The target was human SET domain-containing protein 9 (SETD9).

Target sequence: MPGRLLRGLWQRWRRYKYRFVPWIALNLSHNPRTLRYVPEESKDKVISDEDVLGTLLKVFQALFLNDFNKQSEILSMLPESVKSKYQDLLAVEHQGVKLLENRHQQQSTFKPEEILYKTLGFSVAQATSSLISAGKGVFVTKGLVPKGAVVSMYPGTVYQKYEPIFFQSIGNPFIFRCLDGVLIDGNDKGISKVVYRSCNGRDRLGPLKMSDSTWLTSEIHNPLAVGQYVNNCSNDRAANVCYQEFDVPAVFPIELKQYLPNIAYSYDKQSPLRCVVLVALRDINQGEELFSNYYTIVS

Starting nanobody, numbered sequentially along the chain: QVQLQESGGGLVQPGGSLRLSCAASGFTFSDYSMSWVRQAPEKGLEWVSAITWSGGDTYYKDSVKGRFTVSRDNAKNTLYLQMNSLKPEDAAQYYCARYTEGSDYFDYRGQGTQVTVSS

Modelled complex:
Amino acid sequence: MPGRLLRGLWQRWRRYKYRFVPWIALNLSHNPRTLRYVPEESKDKVISDEDVLGTLLKVFQALFLNDFNKQSEILSMLPESVKSKYQDLLAVEHQGVKLLENRHQQQSTFKPEEILYKTLGFSVAQATSSLISAGKGVFVTKGLVPKGAVVSMYPGTVYQKYEPIFFQSIGNPFIFRCLDGVLIDGNDKGISKVVYRSCNGRDRLGPLKMSDSTWLTSEIHNPLAVGQYVNNCSNDRAANVCYQEFDVPAVFPIELKQYLPNIAYSYDKQSPLRCVVLVALRDINQGEELFSNYYTIVS
Amino acid sequence: QVQLQESGGGLVQPGGSLRLSCAASGFTFSDYSMSWVRQAPEKGLEWVSAITWSGGDTYYKDSVKGRFTVSRDNAKNTLYLQMNSLKPEDAAQYYCARYTEGSDYFDYRGQGTQVTVSS
Repeated sequence: MPGRLLRGLWQRWRRYKYRFVPWIALNLSHNPRTLRYVPEESKDKVISDEDVLGTLLKVFQALFLNDFNKQSEILSMLPESVKSKYQDLLAVEHQGVKLLENRHQQQSTFKPEEILYKTLGFSVAQATSSLISAGKGVFVTKGLVPKGAVVSMYPGTVYQKYEPIFFQSIGNPFIFRCLDGVLIDGNDKGISKVVYRSCNGRDRLGPLKMSDSTWLTSEIHNPLAVGQYVNNCSNDRAANVCYQEFDVPAVFPIELKQYLPNIAYSYDKQSPLRCVVLVALRDINQGEELFSNYYTIVS
Repeated sequence: QVQLQESGGGLVQPGGSLRLSCAASGFTFSDYSMSWVRQAPEKGLEWVSAITWSGGDTYYKDSVKGRFTVSRDNAKNTLYLQMNSLKPEDAAQYYCARYTEGSDYFDYRGQGTQVTVSS
């Protein structure tokens, strides 16, 4: 075999051959947000998968407990192994229900943003970007984000390698490409919205949803699920977050899956569900906008 | 066109058994998680049971757990509900359901099959 050069080219071709089909659906237009790409040699993990999982479980657990009126009904449908985790909390909540009977209306507990603040010590939200002509951005609205914290999640429908992404890719600046070629379509409008909702309905187990669809609406239930609006850094604004890939483990609590802002396009359960989190590269103060390095296609 | 057709209902005495079937067509049945829901007279829809697309996991409302068994045959595009030890409170119109995009807008379900429990 001629040299290391020819072997390297063959290995690159083996990696690429299924990624090019169907390239037309990726819409490599002049829009700089059309596709995000992480170089394959990149080590994009700043914190461990265990730390990511721990943070998500902490936030999702707090969100679950905050929506008190639904939790007992959802728990009643689940196996005893799941219900037993909440037995002490249900006993405390039974006593709290007696106190709440003195109120005239069922009180909305805390807003999701407040739960995030109480849980992680900071909150984020989308708003008009501080960059002229950038549209929406994501800001730290309360508290201080410590270096290494999970700040946000990139929502959307997850496509496995070589799955076709046709009409969804046309004019779509919210497609995130993972290191291994998995794609996440974070567009909250048009065909992308319809596809996500269809997949969510496909997997629904009665009252229990297997993903969060509220990131597609004006009233999101997972306040982390705004990552598609984090803008790229500029000459004047250094990146303060990075993207980090995370595979949802098989042991992920079923009652908390309703807060995952991702759902697989195909029914094939051989691969774990891919999520992408945004991780703080430094301490981020209240009022600061989040900026990341966008990954571009390497020609 | 998505079609779901329930059958197997009838009149039984308390403690009796029925097996409901749901024939599915117009979609790839094996891709979808499915549910049984029921509606008693002048009441809203009540979820009863669910099964994952592969049939690997099943879920039940507490009031039917241990008495009802949901199953599916993906080769026959059919969903089943075995109902044992029937009680008067189980009397209802039973529907199989496939949720769609934004299940707050549409539930695909059939015309249902009536289950009546009386002495």

All structures and outcomes here were computed, and none was checked by experiment.

Design 1 combined D31Y in the binder's CDR1 with W53G and S54E in CDR2, and it ranked about the same as the starting nanobody. Glycine gave up the packing of Trp53 against target Tyr267 and Lys269, while Tyr31 only grazed Tyr267, on which Asp31 had rested. Binder Ser35 also lost its hydrogen bond to the backbone of target Gly206. Glu54 made a new contact with Tyr267, which may have offset these losses. The starting nanobody remained the incumbent.

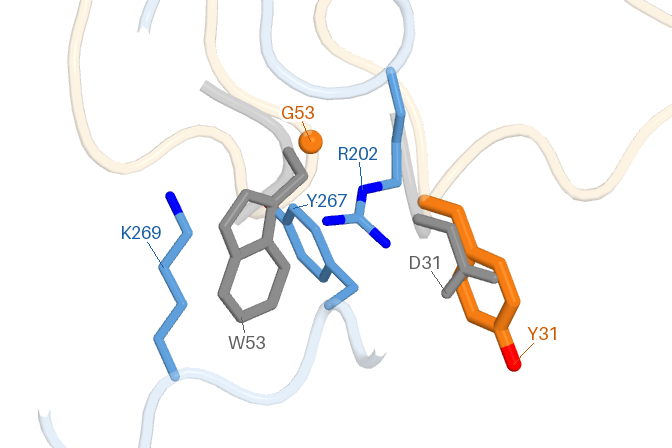
D31Y and W53G near target Arg202, Tyr267 and Lys269, with old side chains in gray, new ones in orange and target residues in blue. The close-ups each come from a single predicted structure, whose polar contacts are dashed; the description keeps to bonds found in a majority of the models.

Design 2, with D31Y, S35N and S54E, left predicted affinity essentially unchanged. Tyr31 lay against target Tyr267 and hydrogen-bonded to Gln11, Asn35 preserved the bond to target Gly206, and Glu54 only brushed target Lys269. Binder Tyr32 traded target Arg202 for Arg7, and binder Tyr99 lost contact with target Gly201, so the gains and losses may have cancelled.

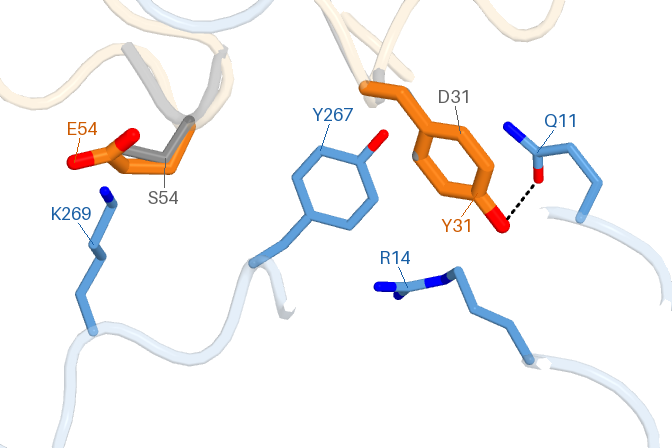
D31Y and S54E near target Gln11, Arg14, Tyr267 and Lys269, with the old binder laid onto the new pose.

Design 3 carried the single CDR3 mutation E101Y and underperformed the incumbent in silico by a wide margin. Glu101 had packed against target Arg197, a natural partner for an acidic side chain. The mutant could not be placed reliably on the target, so no contacts were available to explain the drop.

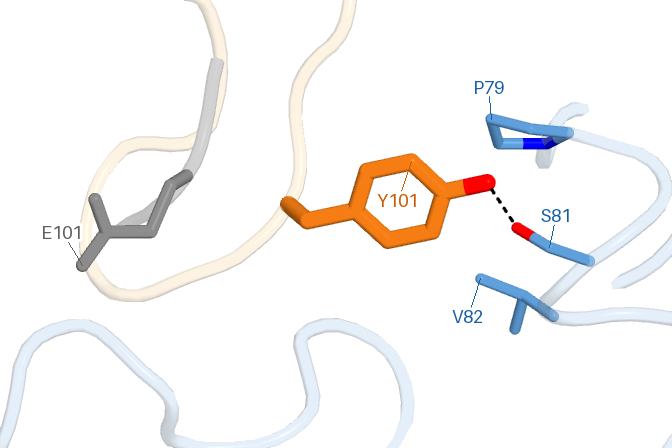
E101Y with target Pro79, Ser81 and Val82, with the old binder laid onto the new pose.

Design 4 paired D31W with G102D and ranked level with the incumbent. Trp31 kept the contact with target Tyr267 and added a hydrogen bond to it. Where Gly102 had lacked a steady partner, the aspartate hydrogen-bonded to target Asn200 and Ser213, and binder Asp104 formed a salt bridge with target Arg204. Possibly balancing these gains, binder Ser35 lost its bond to target Gly206 and binder Trp53 came away from target Lys269.

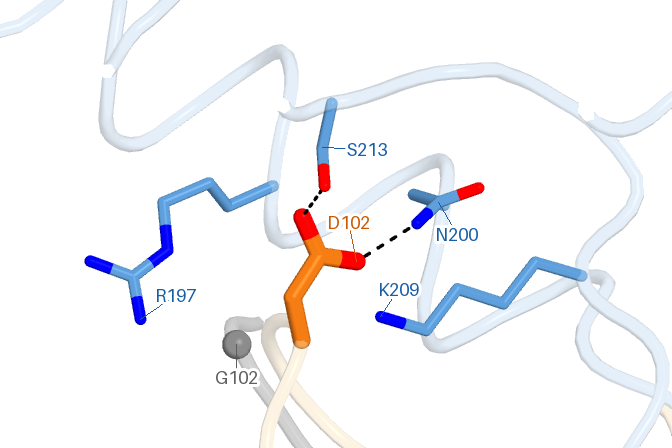
G102D among target Arg197, Asn200, Lys209 and Ser213.

With S35N and D104E in design 5, predicted affinity increased. The contacts did little to explain why. Asn35 hydrogen-bonded to the backbone of target Gly206 as serine had, and Glu104 just reached target Arg204, whereas Asp104 had made no lasting contact. The longer side chains may have suited these distances better, but neither mutation was tested alone on the starting nanobody. Both were carried forward in the new incumbent.

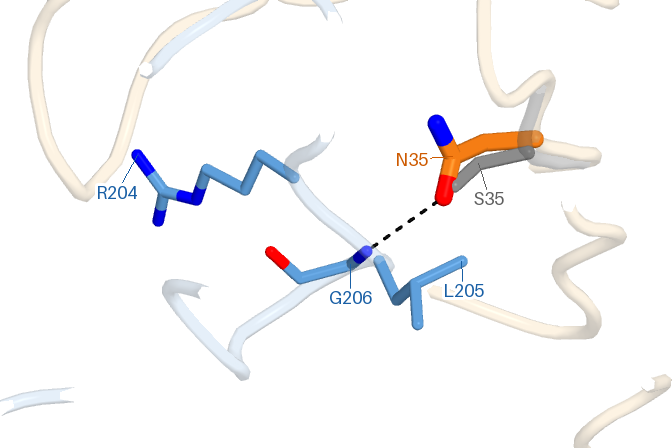
S35N beside target Arg204, Leu205 and Gly206.

Design 6 applied E101Y to this incumbent, with no appreciable change in rank. The tyrosine kept the packing on target Arg197 and extended it to Val194, while the backbone of binder Asp31 gained a hydrogen bond to target Tyr267. The mutation was not kept, but the contrast with design 3 suggested that its effect depended on the rest of the binder.

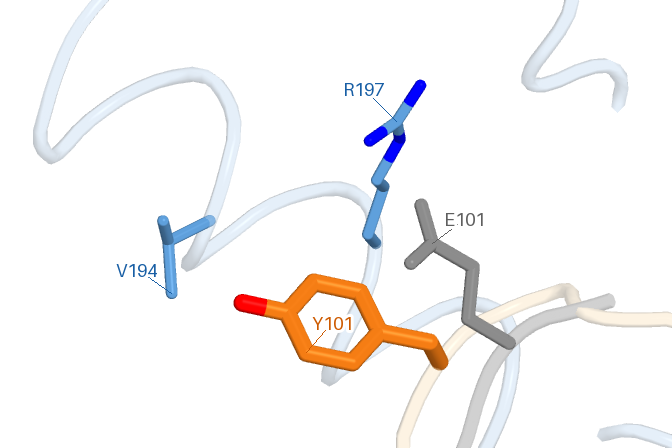
E101Y beside target Val194 and Arg197.

Design 7 brought together S54E, G102D and the reversion E104D, and it matched the incumbent in silico without replacing it. Glu54 settled against target Lys269. Asp102 hydrogen-bonded to target Asn200, Ser213 and Arg204 and formed a salt bridge with Lys209. In exchange, binder Glu101 lost target Arg197, and binder Ser103 lost its backbone bond to Arg204. Position 104 only skimmed Arg204 with either acidic side chain.

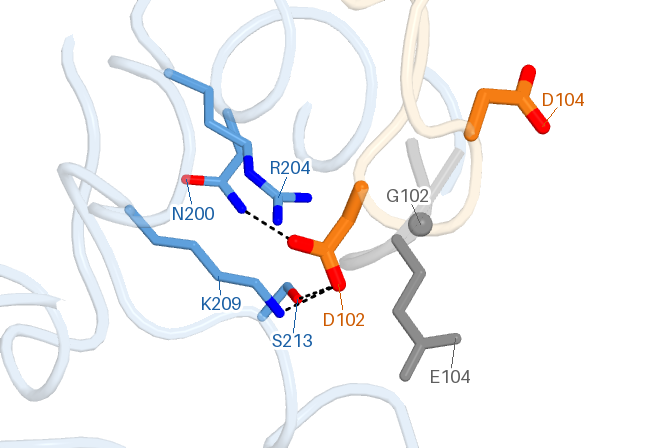
G102D and E104D near target Asn200, Arg204, Lys209 and Ser213, with the old binder laid onto the new pose.

Design 8 tested G102D alone, and predicted affinity stayed about where it was. Unlike glycine, Asp102 formed a salt bridge with target Arg197, hydrogen-bonded to Ser213 and lay against Asn200. Its binder neighbour Glu101 again lost contact with Arg197, so the aspartate may partly have taken over an existing interaction. The incumbent stood.

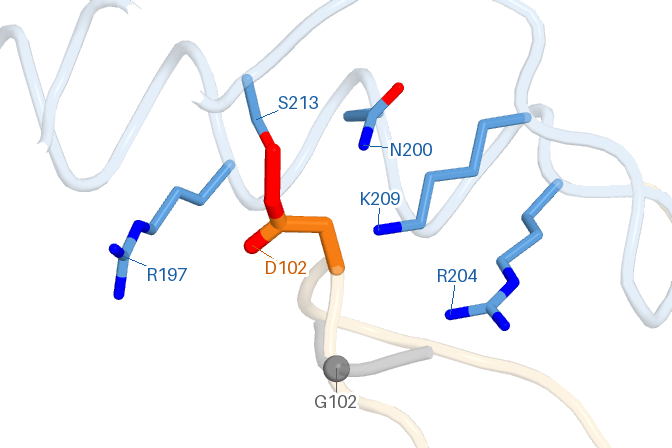
G102D with target Arg197, Asn200, Arg204, Lys209 and Ser213.

Design 9 combined D31Y with G102D and outperformed the incumbent in silico. Asp31 had only grazed target Arg202, whereas Tyr31 packed against another aromatic residue, target Tyr267. Asp102 lay against target Arg197, Asn200 and Ser213, hydrogen-bonding to the serine. Binder Trp53 exchanged target Lys269 for Asp268 and gained a hydrogen bond to the Tyr267 backbone. The comparison with design 8 pointed to a contribution from Tyr31, although designs 1 and 2 had contained it without a net gain, so it may have needed this background. Both mutations entered the incumbent.

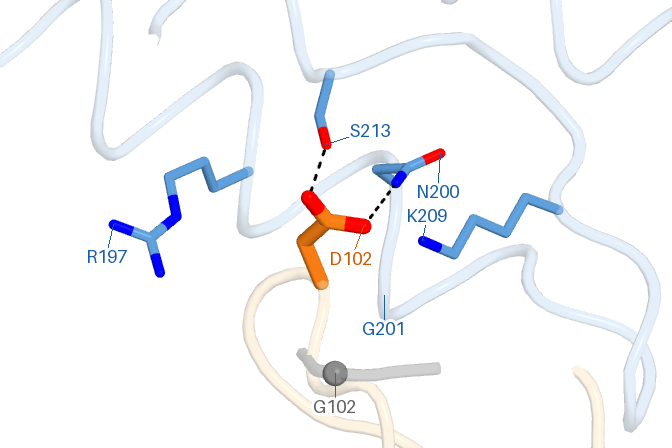
G102D near target Arg197, Asn200, Gly201, Lys209 and Ser213, with the old binder laid onto the new pose.

Design 10, with D57E and E101Y, ranked neither better nor worse than the new incumbent. Lengthening the acid at position 57 brought only a faint contact with target Ile254. Tyr101 rested on target Arg197 and Ser198, where Glu101 had merely brushed Arg197 and Gly201. Binder Asp102 lost its own packing on Arg197, again suggesting a trade between the two CDR3 neighbours.

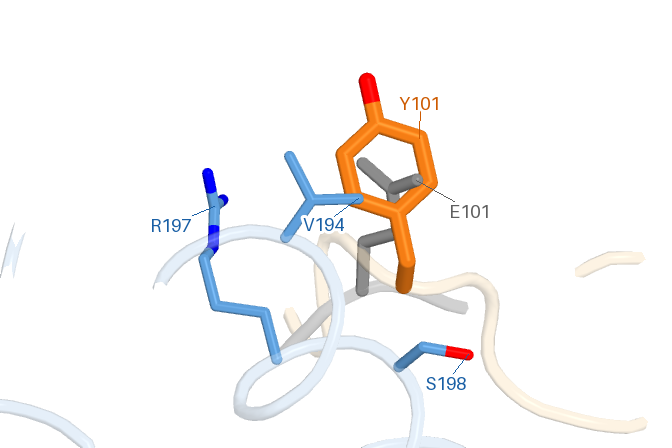
E101Y beside target Val194, Arg197 and Ser198.

For design 11, which carried E101Y and Y105R, predicted affinity was similar to the incumbent's. Tyr101 spread over target Val194, Arg197 and Ser198 and hydrogen-bonded to the arginine, but binder Asp102 once more lost its packing there. Position 105 had no steady target contact as either tyrosine or arginine. Neither mutation was retained.

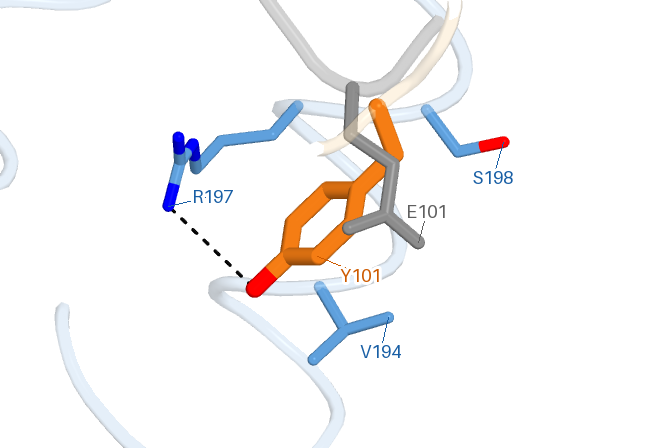
E101Y with target Val194, Arg197 and Ser198.

Design 12 made the single mutation W53S and ranked on a par with the incumbent. Serine lost the tryptophan's packing on target Tyr267 and Asp268, along with the hydrogen bond to the Tyr267 backbone. Elsewhere, binder Tyr59 picked up target Leu78, and binder Asp102 gained a backbone hydrogen bond to target Arg197 and a salt bridge with Arg204. Either these compensated, or Trp53 contributed less than its contacts implied. The incumbent kept its tryptophan.

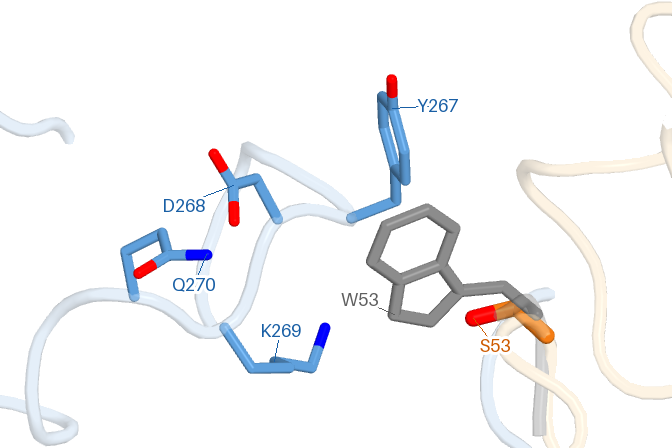
W53S near target Tyr267, Asp268, Lys269 and Gln270.

Design 13 paired E101Y with Y105G, and its predicted affinity was slightly higher. Tyr101 replaced the glutamate's glancing contacts with packing along the target helix at Val194, Arg197 and Ser198. Binder Asp102 gained a backbone hydrogen bond to target Arg204, while binder Tyr99 lost its packing on target Gly206. Gly105, like the tyrosine before it, had no steady contact with the target. Since E101Y had brought no gain in designs 10 and 11, removing the side chain at 105 may have helped CDR3 settle, but Y105G was never tested alone. This design became the incumbent.

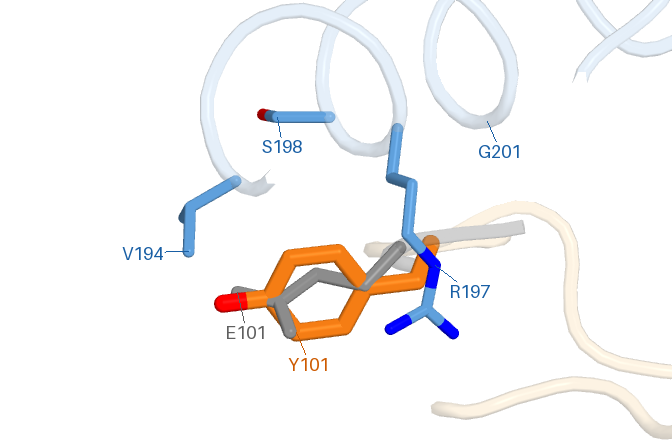
E101Y among target Val194, Arg197, Ser198 and Gly201.

Design 14 introduced G105P, which made no clear difference to the ranking and was not kept. Neither residue engaged the target directly. Among the shifts elsewhere, binder Lys65 gained contacts with target Ser76 and Met77, and binder Tyr59 lost target Ile254. That rigid proline did about as well as glycine argued against a need for flexibility at this position.

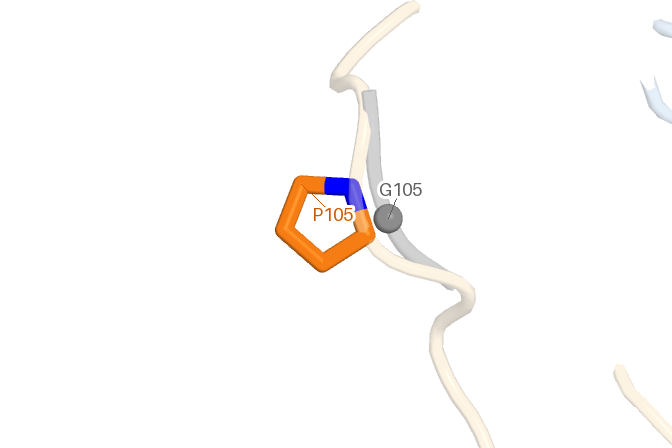
G105P, with no target residue close enough to be drawn.

The best design overall was design 13, which carried D31Y, S35N, E101Y, G102D, D104E and Y105G. It ranked far better than the starting nanobody, and its interface was predicted with confidence.

Final sequence: QVQLQESGGGLVQPGGSLRLSCAASGFTFSYYSMNWVRQAPEKGLEWVSAITWSGGDTYYKDSVKGRFTVSRDNAKNTLYLQMNSLKPEDAAQYYCARYTYDSEGFDYRGQGTQVTVSS

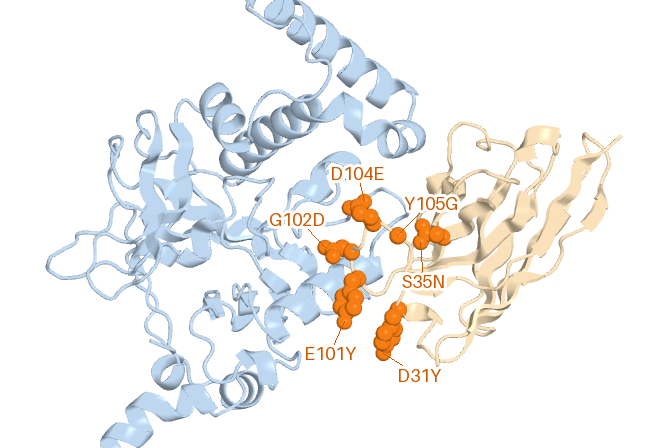
The whole final complex, with the target in pale blue, the binder in pale orange and the side chains that differ from the start as orange spheres.

The predictions favored a binder anchored on the target stretch from Arg202 to Pro207. Binder Tyr32 and the backbone of Ser33 engaged Arg202, Asn35 offered a short polar side chain to the Gly206 backbone, and Tyr99 hydrogen-bonded to Arg204 and Gly206. Binder Trp47, Ala50, Thr52 and Tyr59 covered the nonpolar surface of target Met77, Leu205, Pro207 and Ile254, while binder Asp62 paired with target Lys83. Apart from position 35, these were never mutated, so their importance was inferred from contacts alone.

Around that core, predicted affinity rose only with combinations of mutations. The favored set was asparagine at binder position 35 with glutamate at 104, tyrosine at 31 against target Tyr267 with aspartate at 102 among target Arg197, Asn200 and Ser213, and, by a small margin, tyrosine at 101 along the target helix with glycine at 105. Position 105 also accepted proline, position 53 tolerated serine, and designs with glutamate at 54 or 57 showed no advantage. The predictions argued against judging a mutation by its new contacts without checking what its neighbours lost, and above all against placing tyrosine at 101 in the otherwise unchanged starting nanobody.